Designing an antibody Fv against a Verrucomicrobiota SHSP domain-containing protein

The starting design is an antibody Fv, modelled against loops and strands of an SHSP domain-containing protein from Verrucomicrobiota. All structures and binding effects here are computed predictions, and none is measured.

Starting design: VH: QVQLQQSGDDLVKPGASVKLSCKASGYLFTGYYIDWIKQRPGQGLEWIGRIFPRRGNTYYNEIFKGKATLTVDISSSTAYIQLSSLSSEDSAVYFCARYDSWNLKMAYWGQGTSVTVSS VL: DIQMTQSPASLSASVGETVTITCRTSGDVSSVVAWYQQKQGKSPQLLVYNTDNLADGVPSRFSGSGSVTQYTLKISSLQPEDFGNYYCQHFFSPPLTFGGGTKVEIK

Target, possibly one domain of the protein: MEYFTRKAYEATQAPKGRKAWHQLEKQYTTHLRSINPLLKDGWRSVATQDLSDEVLQVAERPAFDQVILELESHVLILRGVRQARLPEPTVEPPSWICHEIHVVDDDTVELKVLLSEGEIRVTAEEARIYCSDAGAFRRTA

Folding the sequences together gives this model.
Amino acid sequence: MEYFTRKAYEATQAPKGRKAWHQLEKQYTTHLRSINPLLKDGWRSVATQDLSDEVLQVAERPAFDQVILELESHVLILRGVRQARLPEPTVEPPSWICHEIHVVDDDTVELKVLLSEGEIRVTAEEARIYCSDAGAFRRTA
Amino acid sequence: QVQLQQSGDDLVKPGASVKLSCKASGYLFTGYYIDWIKQRPGQGLEWIGRIFPRRGNTYYNEIFKGKATLTVDISSSTAYIQLSSLSSEDSAVYFCARYDSWNLKMAYWGQGTSVTVSS
Amino acid sequence: DIQMTQSPASLSASVGETVTITCRTSGDVSSVVAWYQQKQGKSPQLLVYNTDNLADGVPSRFSGSGSVTQYTLKISSLQPEDFGNYYCQHFFSPPLTFGGGTKVEIK
Repeated sequence: MEYFTRKAYEATQAPKGRKAWHQLEKQYTTHLRSINPLLKDGWRSVATQDLSDEVLQVAERPAFDQVILELESHVLILRGVRQARLPEPTVEPPSWICHEIHVVDDDTVELKVLLSEGEIRVTAEEARIYCSDAGAFRRTA
Repeated sequence: QVQLQQSGDDLVKPGASVKLSCKASGYLFTGYYIDWIKQRPGQGLEWIGRIFPRRGNTYYNEIFKGKATLTVDISSSTAYIQLSSLSSEDSAVYFCARYDSWNLKMAYWGQGTSVTVSS
Repeated sequence: DIQMTQSPASLSASVGETVTITCRTSGDVSSVVAWYQQKQGKSPQLLVYNTDNLADGVPSRFSGSGSVTQYTLKISSLQPEDFGNYYCQHFFSPPLTFGGGTKVEIK
């Protein structure tokens, strides 16, 4: 995480840390504006989606080139995965605190996620995000 | 301790269907894919497909589409494979294995179930 | 689909010898290759994953290497318990195919 570090998050227990966190939010918003022209549609959707406080139900990698992140009300599917670091499955899954999007090269973007416990890092070519409707978890494009 | 206990061997007639089970214990069943692998007598390993218990989503090897159907019962921590329209080419040992998305490996295998299709 | 071409199909070796088994892939599999040992009538046992990571409890005489489209399992100083069948598998994208196998026999 370049903006929303674990240390910065832990400091939000005090007013000075919360003020610092709001400054990081402003800096990250500037970063998002600067990279937006470089992002493909799916990555733009991920970049603007508020997922805070959602429980990460599953982080799975069905194969090397695909990652699926299931949240309480959203599913994020990443394709053309080049690198991934995911948390192991647990009985008590962590909550999503926030995420950052960073352009790596012409074809790939990095997603960094700060969880209540642990982090996610995925570098991928494509991303798609879906709302989890009643009875319809997976949708084909 | 992770364990995958498979159902007993089966003798079946051509054209019938069979449903094999793989009961998991010692880990969070909903957090890992279960893979199914076929091995004909004296032959190599063939990847059939996988199922993710939490969502029921599947990936199949194309050559097994229409032959194999993968399902799960979360309440009993059991994965199933149903084989349809059985022929002599379906006579094999069928393994289940737990796929670890974290490390991209399959370290835990069931003991295998032998299916024999006799005329 | 990515094909795994394993060679040799069989080999004969004496206890104490070093043997090498090779898998060639039809496309770049980004080093996500595993190796298994299977003894007659038993389930496969994981030896190596992600090219060069030794599975828990596997003797250090087993080692893996390779990149892109060529991967190798090396067994140094063969022991009597090492005779059996060996398979490679990739995890790059479905189908997650196996190699055709290598039978390692006592000379």

Numbering is sequential along each chain. The heavy chain covers target Glu60, Arg61 and Pro62, pairs arginines with target Glu60 and Glu70, and reaches the target loop from Leu86 to Thr90. The light chain gathers around target Phe64. Each mutant is built on and compared with the parent sequence, the best design so far, and its edits are dropped unless it replaces that parent.

1. With light Phe92Glu, predicted affinity falls sharply. The phenylalanine lies against target Phe64 and makes backbone hydrogen bonds with target Phe64 and Asp65, whereas the mutant cannot be placed reliably. Glutamate probably sacrifices aromatic packing while bringing negative charge near an aspartate.

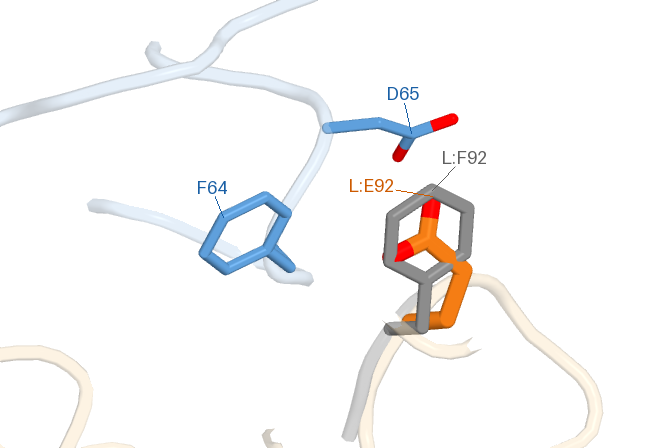
Light Phe92Glu beside target Phe64 and Asp65, with the old side chain gray, the new one orange and target residues blue. Only one of the repeated predictions is pictured each time, with dashes for its possible hydrogen bonds; only those that persist from model to model count as bonds in the text.

2. Heavy Arg50Ile, light Val32Trp and light Phe92Arg are expected to give a much weaker binder. In the parent sequence, heavy Arg50 hydrogen-bonds to the backbone of target Pro62, and both light residues touch target Phe64. No dependable binding arrangement emerges, so the cause is unresolved.

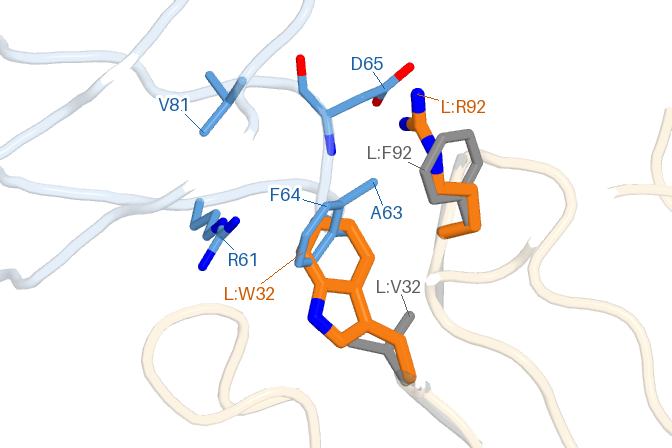
Light Phe92Arg and Val32Trp, overlaid on the parent's pose near target Arg61, Phe64 and Asp65.

3. For heavy Tyr33Phe with light Ser30Glu and Phe92Tyr, predicted affinity falls. Both light positions keep their contacts, but removing the heavy Tyr33 hydroxyl removes a hydrogen bond to target Glu60. Heavy Arg54 and Arg55 also lose salt bridges to target Glu70 and Glu60, respectively, suggesting poorer pairing with this acidic patch.

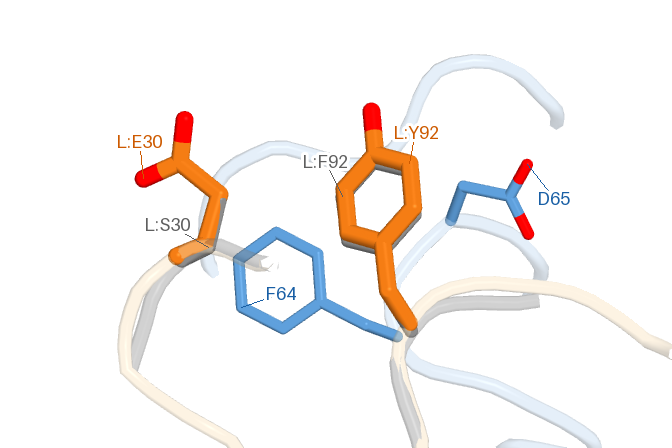
Light Phe92Tyr and Ser30Glu near target Phe64 and Asp65.

4. The mutant with heavy Trp102Phe, light Val32Tyr and light Ser93Leu is expected to bind far more weakly. Phenylalanine lacks the ring NH that lets tryptophan hydrogen-bond to target Glu88, and the larger light residues may crowd the target's Phe64 loop. The mutant's placement is too uncertain to check either idea.

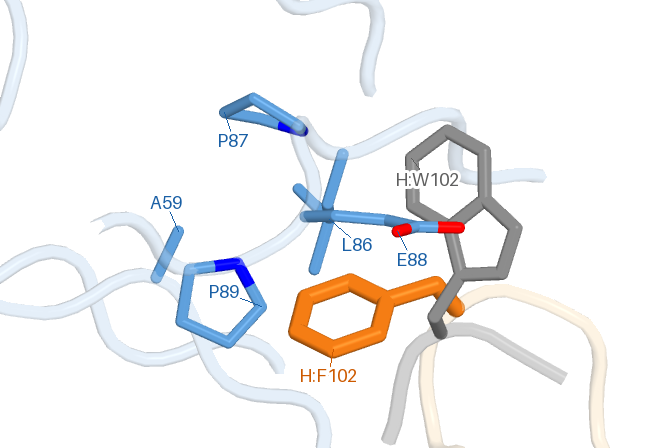
Heavy Trp102Phe near target Leu86 and Glu88.

5. With heavy Gly31Phe, predicted affinity rises. Glycine only grazes target Pro89, while phenylalanine rests against both target Val58 and Pro89. The ring probably helps by covering nonpolar surface that glycine cannot reach. This mutant becomes the parent sequence.

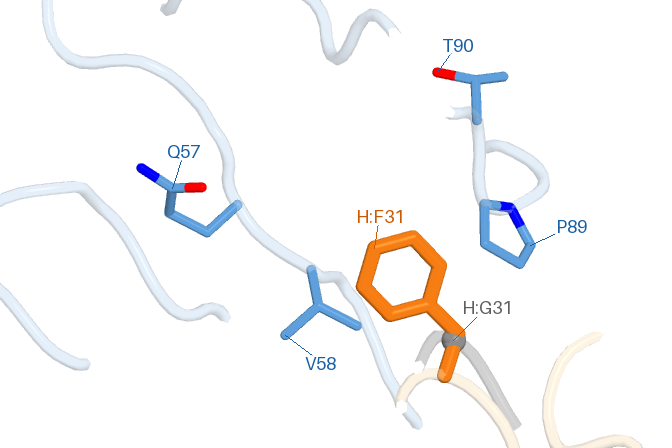
Heavy Gly31Phe near target Val58 and Pro89.

6. Heavy Asn57Lys lowers predicted affinity steeply. Neither residue touches the target consistently, so direct contacts do not explain this. The effect may be indirect: heavy Phe31 leaves target Val58, and heavy Ser101 loses its hydrogen bond to the backbone of target Arg61.

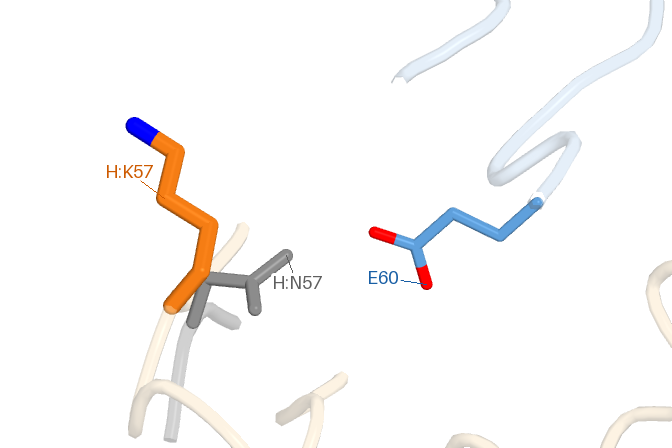
Heavy Asn57Lys near target Glu60.

7. Combining heavy Leu28Pro, Phe52Trp and Leu104Val is expected to make a far weaker binder. Proline gives up target Thr90, tryptophan keeps target Glu60 but loses Val58, and the shorter valine loses target Arg61 and scarcely reaches Phe64. Thinner packing in several places is a plausible cause.

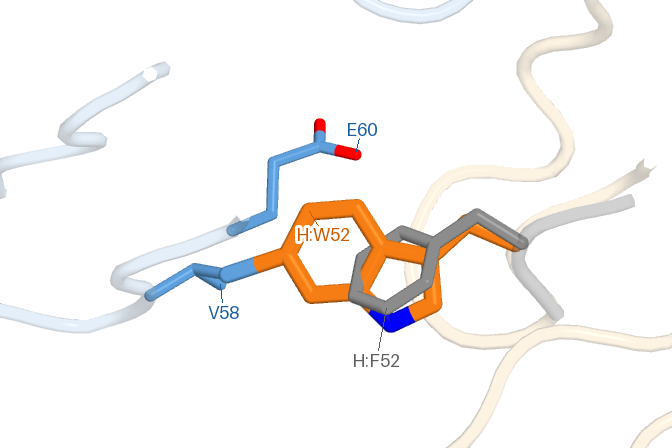
Heavy Phe52Trp beside target Val58 and Glu60.

8. With heavy Trp102Arg, light Ser31Asn and light Pro94Leu, predicted affinity rises. Where tryptophan lies against target Glu88, arginine forms a salt bridge with target Glu60, touches Leu86 and hydrogen-bonds to the target backbone at Ala59 and Pro87. A long, positive donor plausibly suits these oxygens, though its contribution is not isolated. Light 31 still has no lasting contact, and light 94 stays on target Ala63. All three edits carry forward.

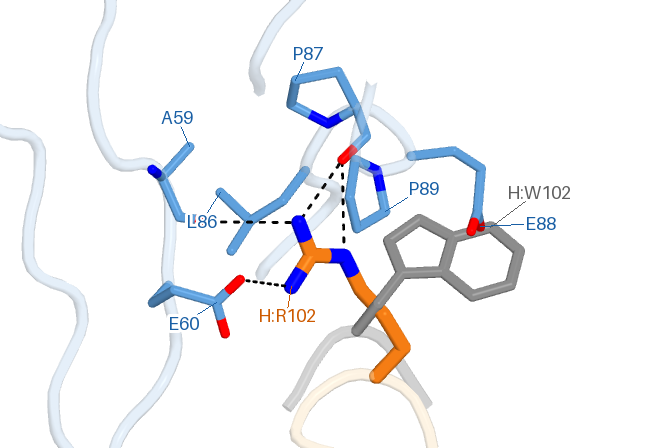
Heavy Trp102Arg among target Ala59, Glu60, Leu86 and Pro87.

9. Heavy Ser101Arg with light Phe92Met and Leu94Phe brings a large fall in predicted affinity. Heavy 101 trades target Glu60 and Arg61 for Leu86 and Pro87. Light Met92 keeps its backbone bonds but stops packing against target Asp65, while light Phe94 extends onto target Pro62 and Ala141. The Fv shifts, perhaps to accommodate the added bulk.

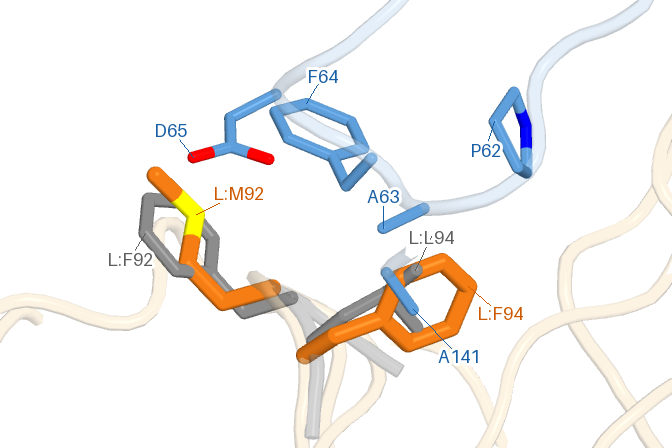
Light Phe92Met and Leu94Phe along target Pro62 to Asp65, with Ala141.

10. Heavy Tyr33His, heavy Leu104Thr and light Val32Met are expected to weaken binding greatly. Histidine hydrogen-bonds to target Glu60 but lacks tyrosine's packing there and on target Pro62. Threonine loses target Phe64, which methionine retains. Reduced packing may be responsible, along with the lost salt bridge between heavy Arg102 and target Glu60.

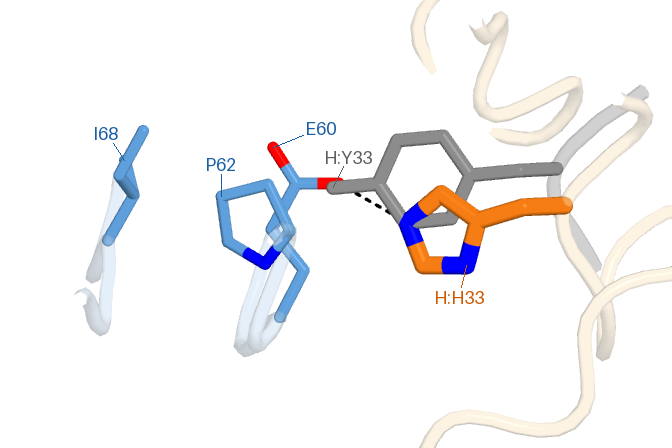
Heavy Tyr33His near target Glu60, Pro62 and Ile68.

11. After heavy Phe52Ile, heavy Tyr99Trp and light Ser30Asn, predicted affinity falls. Isoleucine no longer reaches target Val58, and tryptophan loses tyrosine's contact with target Pro62 and its hydrogen bond to the target Arg61 backbone. Light 30 stays against target Phe64, so the heavy edits seem the likelier cause.

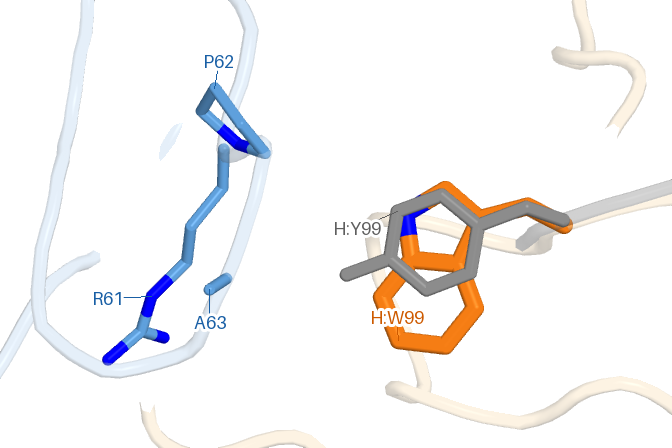
Heavy Tyr99Trp near target Arg61, Pro62 and Ala63.

12. A mutant carrying heavy Arg50Val, light Ser30Asp and light Leu94Ile is expected to be a much weaker binder. Valine's side chain cannot replace arginine's hydrogen bond to the target Pro62 backbone. Aspartate stays on target Phe64, and light 94 moves from target Ala63 to Pro62. Heavy Tyr99 also loses its contacts, suggesting a looser hold on this loop.

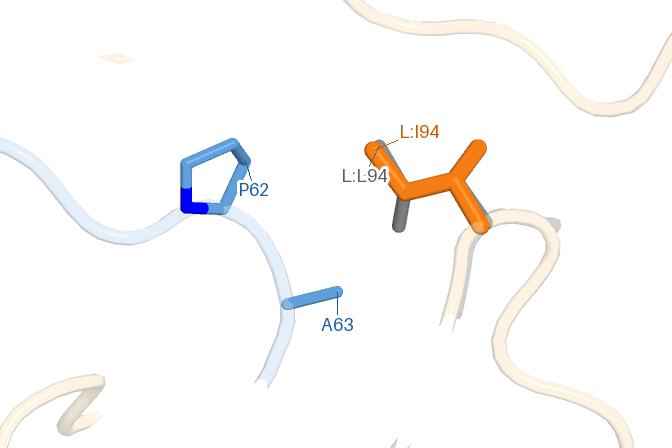
Light Leu94Ile beside target Pro62 and Ala63.

13. With heavy Tyr99Leu, light Phe92Leu and light Leu94Met, predicted affinity falls markedly. Heavy Leu99 still touches target Pro62 but has no hydroxyl for the target Arg61 backbone. Light Leu92 loses packing against target Asp65, and light Met94 only brushes target Ala63. These losses may add up.

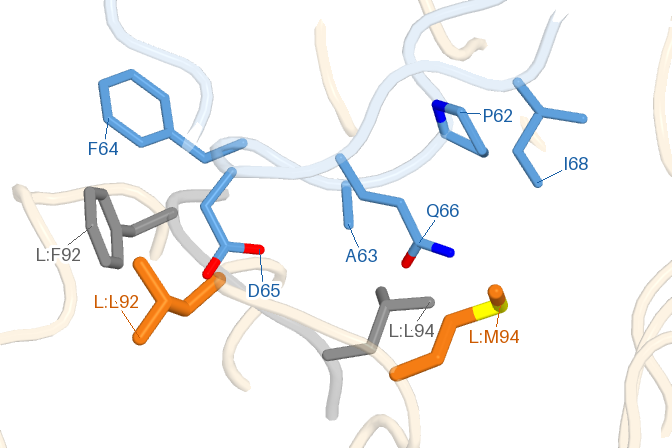
Light Phe92Leu and Leu94Met near target Ala63, Phe64 and Asp65.

14. Heavy Phe52Tyr, Arg55Ser and Leu104Phe are expected to give a stronger binder. Tyrosine preserves packing against target Val58 and Glu60. Serine exchanges arginine's bonds to target Gln57 and Glu70 for a hydrogen bond to Glu60, and phenylalanine touches target Arg61 as well as Phe64. Heavy Tyr33 gains hydrogen bonds to target Glu60 and the Arg61 backbone as heavy Tyr99 loses its hold. The broader packing and new bonds may together outweigh the lost salt bridge. This mutant becomes the parent sequence.

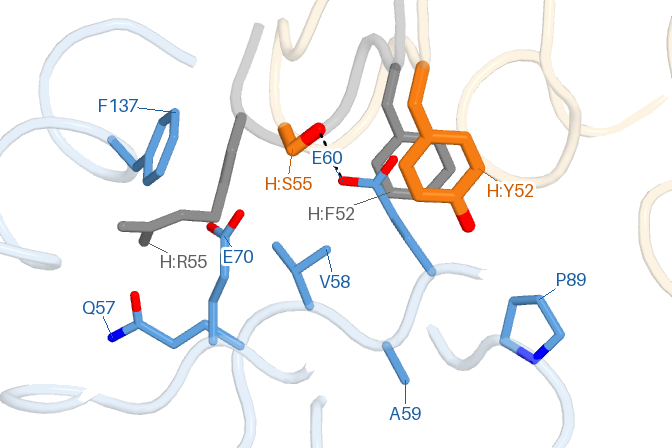
Heavy Arg55Ser and Phe52Tyr near target Gln57, Val58, Glu60 and Glu70.

15. For heavy Tyr52Lys with light Ser30Tyr and Ser93Tyr, predicted affinity drops sharply. The light tyrosines add contacts with target Arg82 and Asp65, but lysine loses target Val58 and forms no salt bridge with target Glu60. As with tryptophan and isoleucine at heavy 52, losing target Val58 may matter, although each comes with other edits.

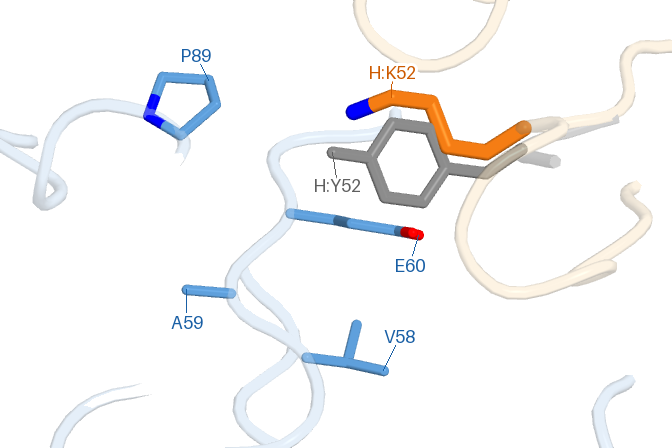
Heavy Tyr52Lys near target Val58 and Glu60.

16. Heavy Phe31Lys, Asn57Glu and Phe104Leu are expected to produce a far weaker binder. Lysine keeps contact with target Pro89 and Thr90 and adds a backbone hydrogen bond, while leucine loses target Arg61. In this parent, heavy Asn57 hydrogen-bonds to target Glu60 and Glu70. Glutamate loses both bonds and sits close to target Glu70, where repulsion is likely.

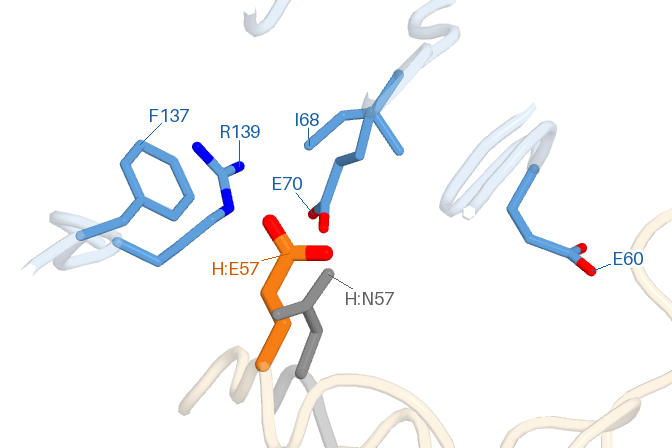
Heavy Asn57Glu near target Glu60, Glu70 and Phe137.

Mutant 14 is the best overall, with a confidently modelled interface and predicted affinity far above the starting design's. It carries heavy Gly31Phe, Phe52Tyr, Arg55Ser, Trp102Arg and Leu104Phe, plus light Ser31Asn and Pro94Leu.

Final design: VH: QVQLQQSGDDLVKPGASVKLSCKASGYLFTFYYIDWIKQRPGQGLEWIGRIYPRSGNTYYNEIFKGKATLTVDISSSTAYIQLSSLSSEDSAVYFCARYDSRNFKMAYWGQGTSVTVSS VL: DIQMTQSPASLSASVGETVTITCRTSGDVSNVVAWYQQKQGKSPQLLVYNTDNLADGVPSRFSGSGSVTQYTLKISSLQPEDFGNYYCQHFFSLPLTFGGGTKVEIK

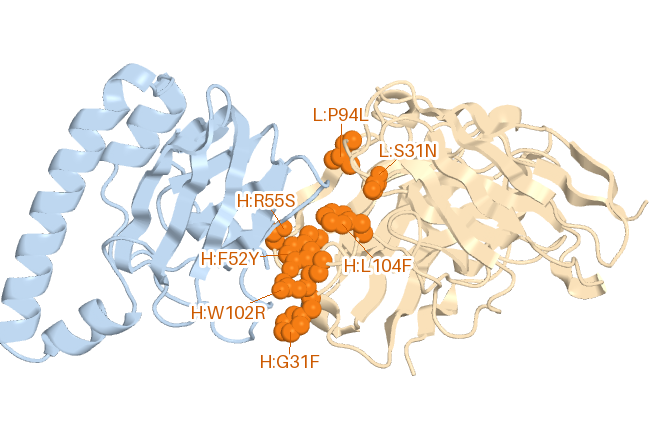
The final complex, with the target pale blue, the binder pale orange and side chains that differ from the start as orange spheres.

Against this target, the predictions favor neutral hydrogen-bond donors around target Glu60, supplied by heavy Tyr33, Ser55, Asn57 and Tyr59, and arginines at heavy 50 and 102 that reach the target backbone. They also favor rings on nonpolar surfaces: heavy Phe31 on target Pro89, phenylalanine or tyrosine at heavy 52 on target Val58, and heavy Phe104 and light Phe92 on target Phe64. Light Val32 and Leu94 add packing along the target's Phe64 loop, which light 91 and 92 hold through backbone hydrogen bonds. Among the gains, only heavy Phe31 is tested alone.

The predictions disfavor glutamate at light 92 and lysine at heavy 57. Combined edits suggest, less certainly, avoiding either charge at both positions, bulky rings at light 32, and short side chains at heavy 50 and 104.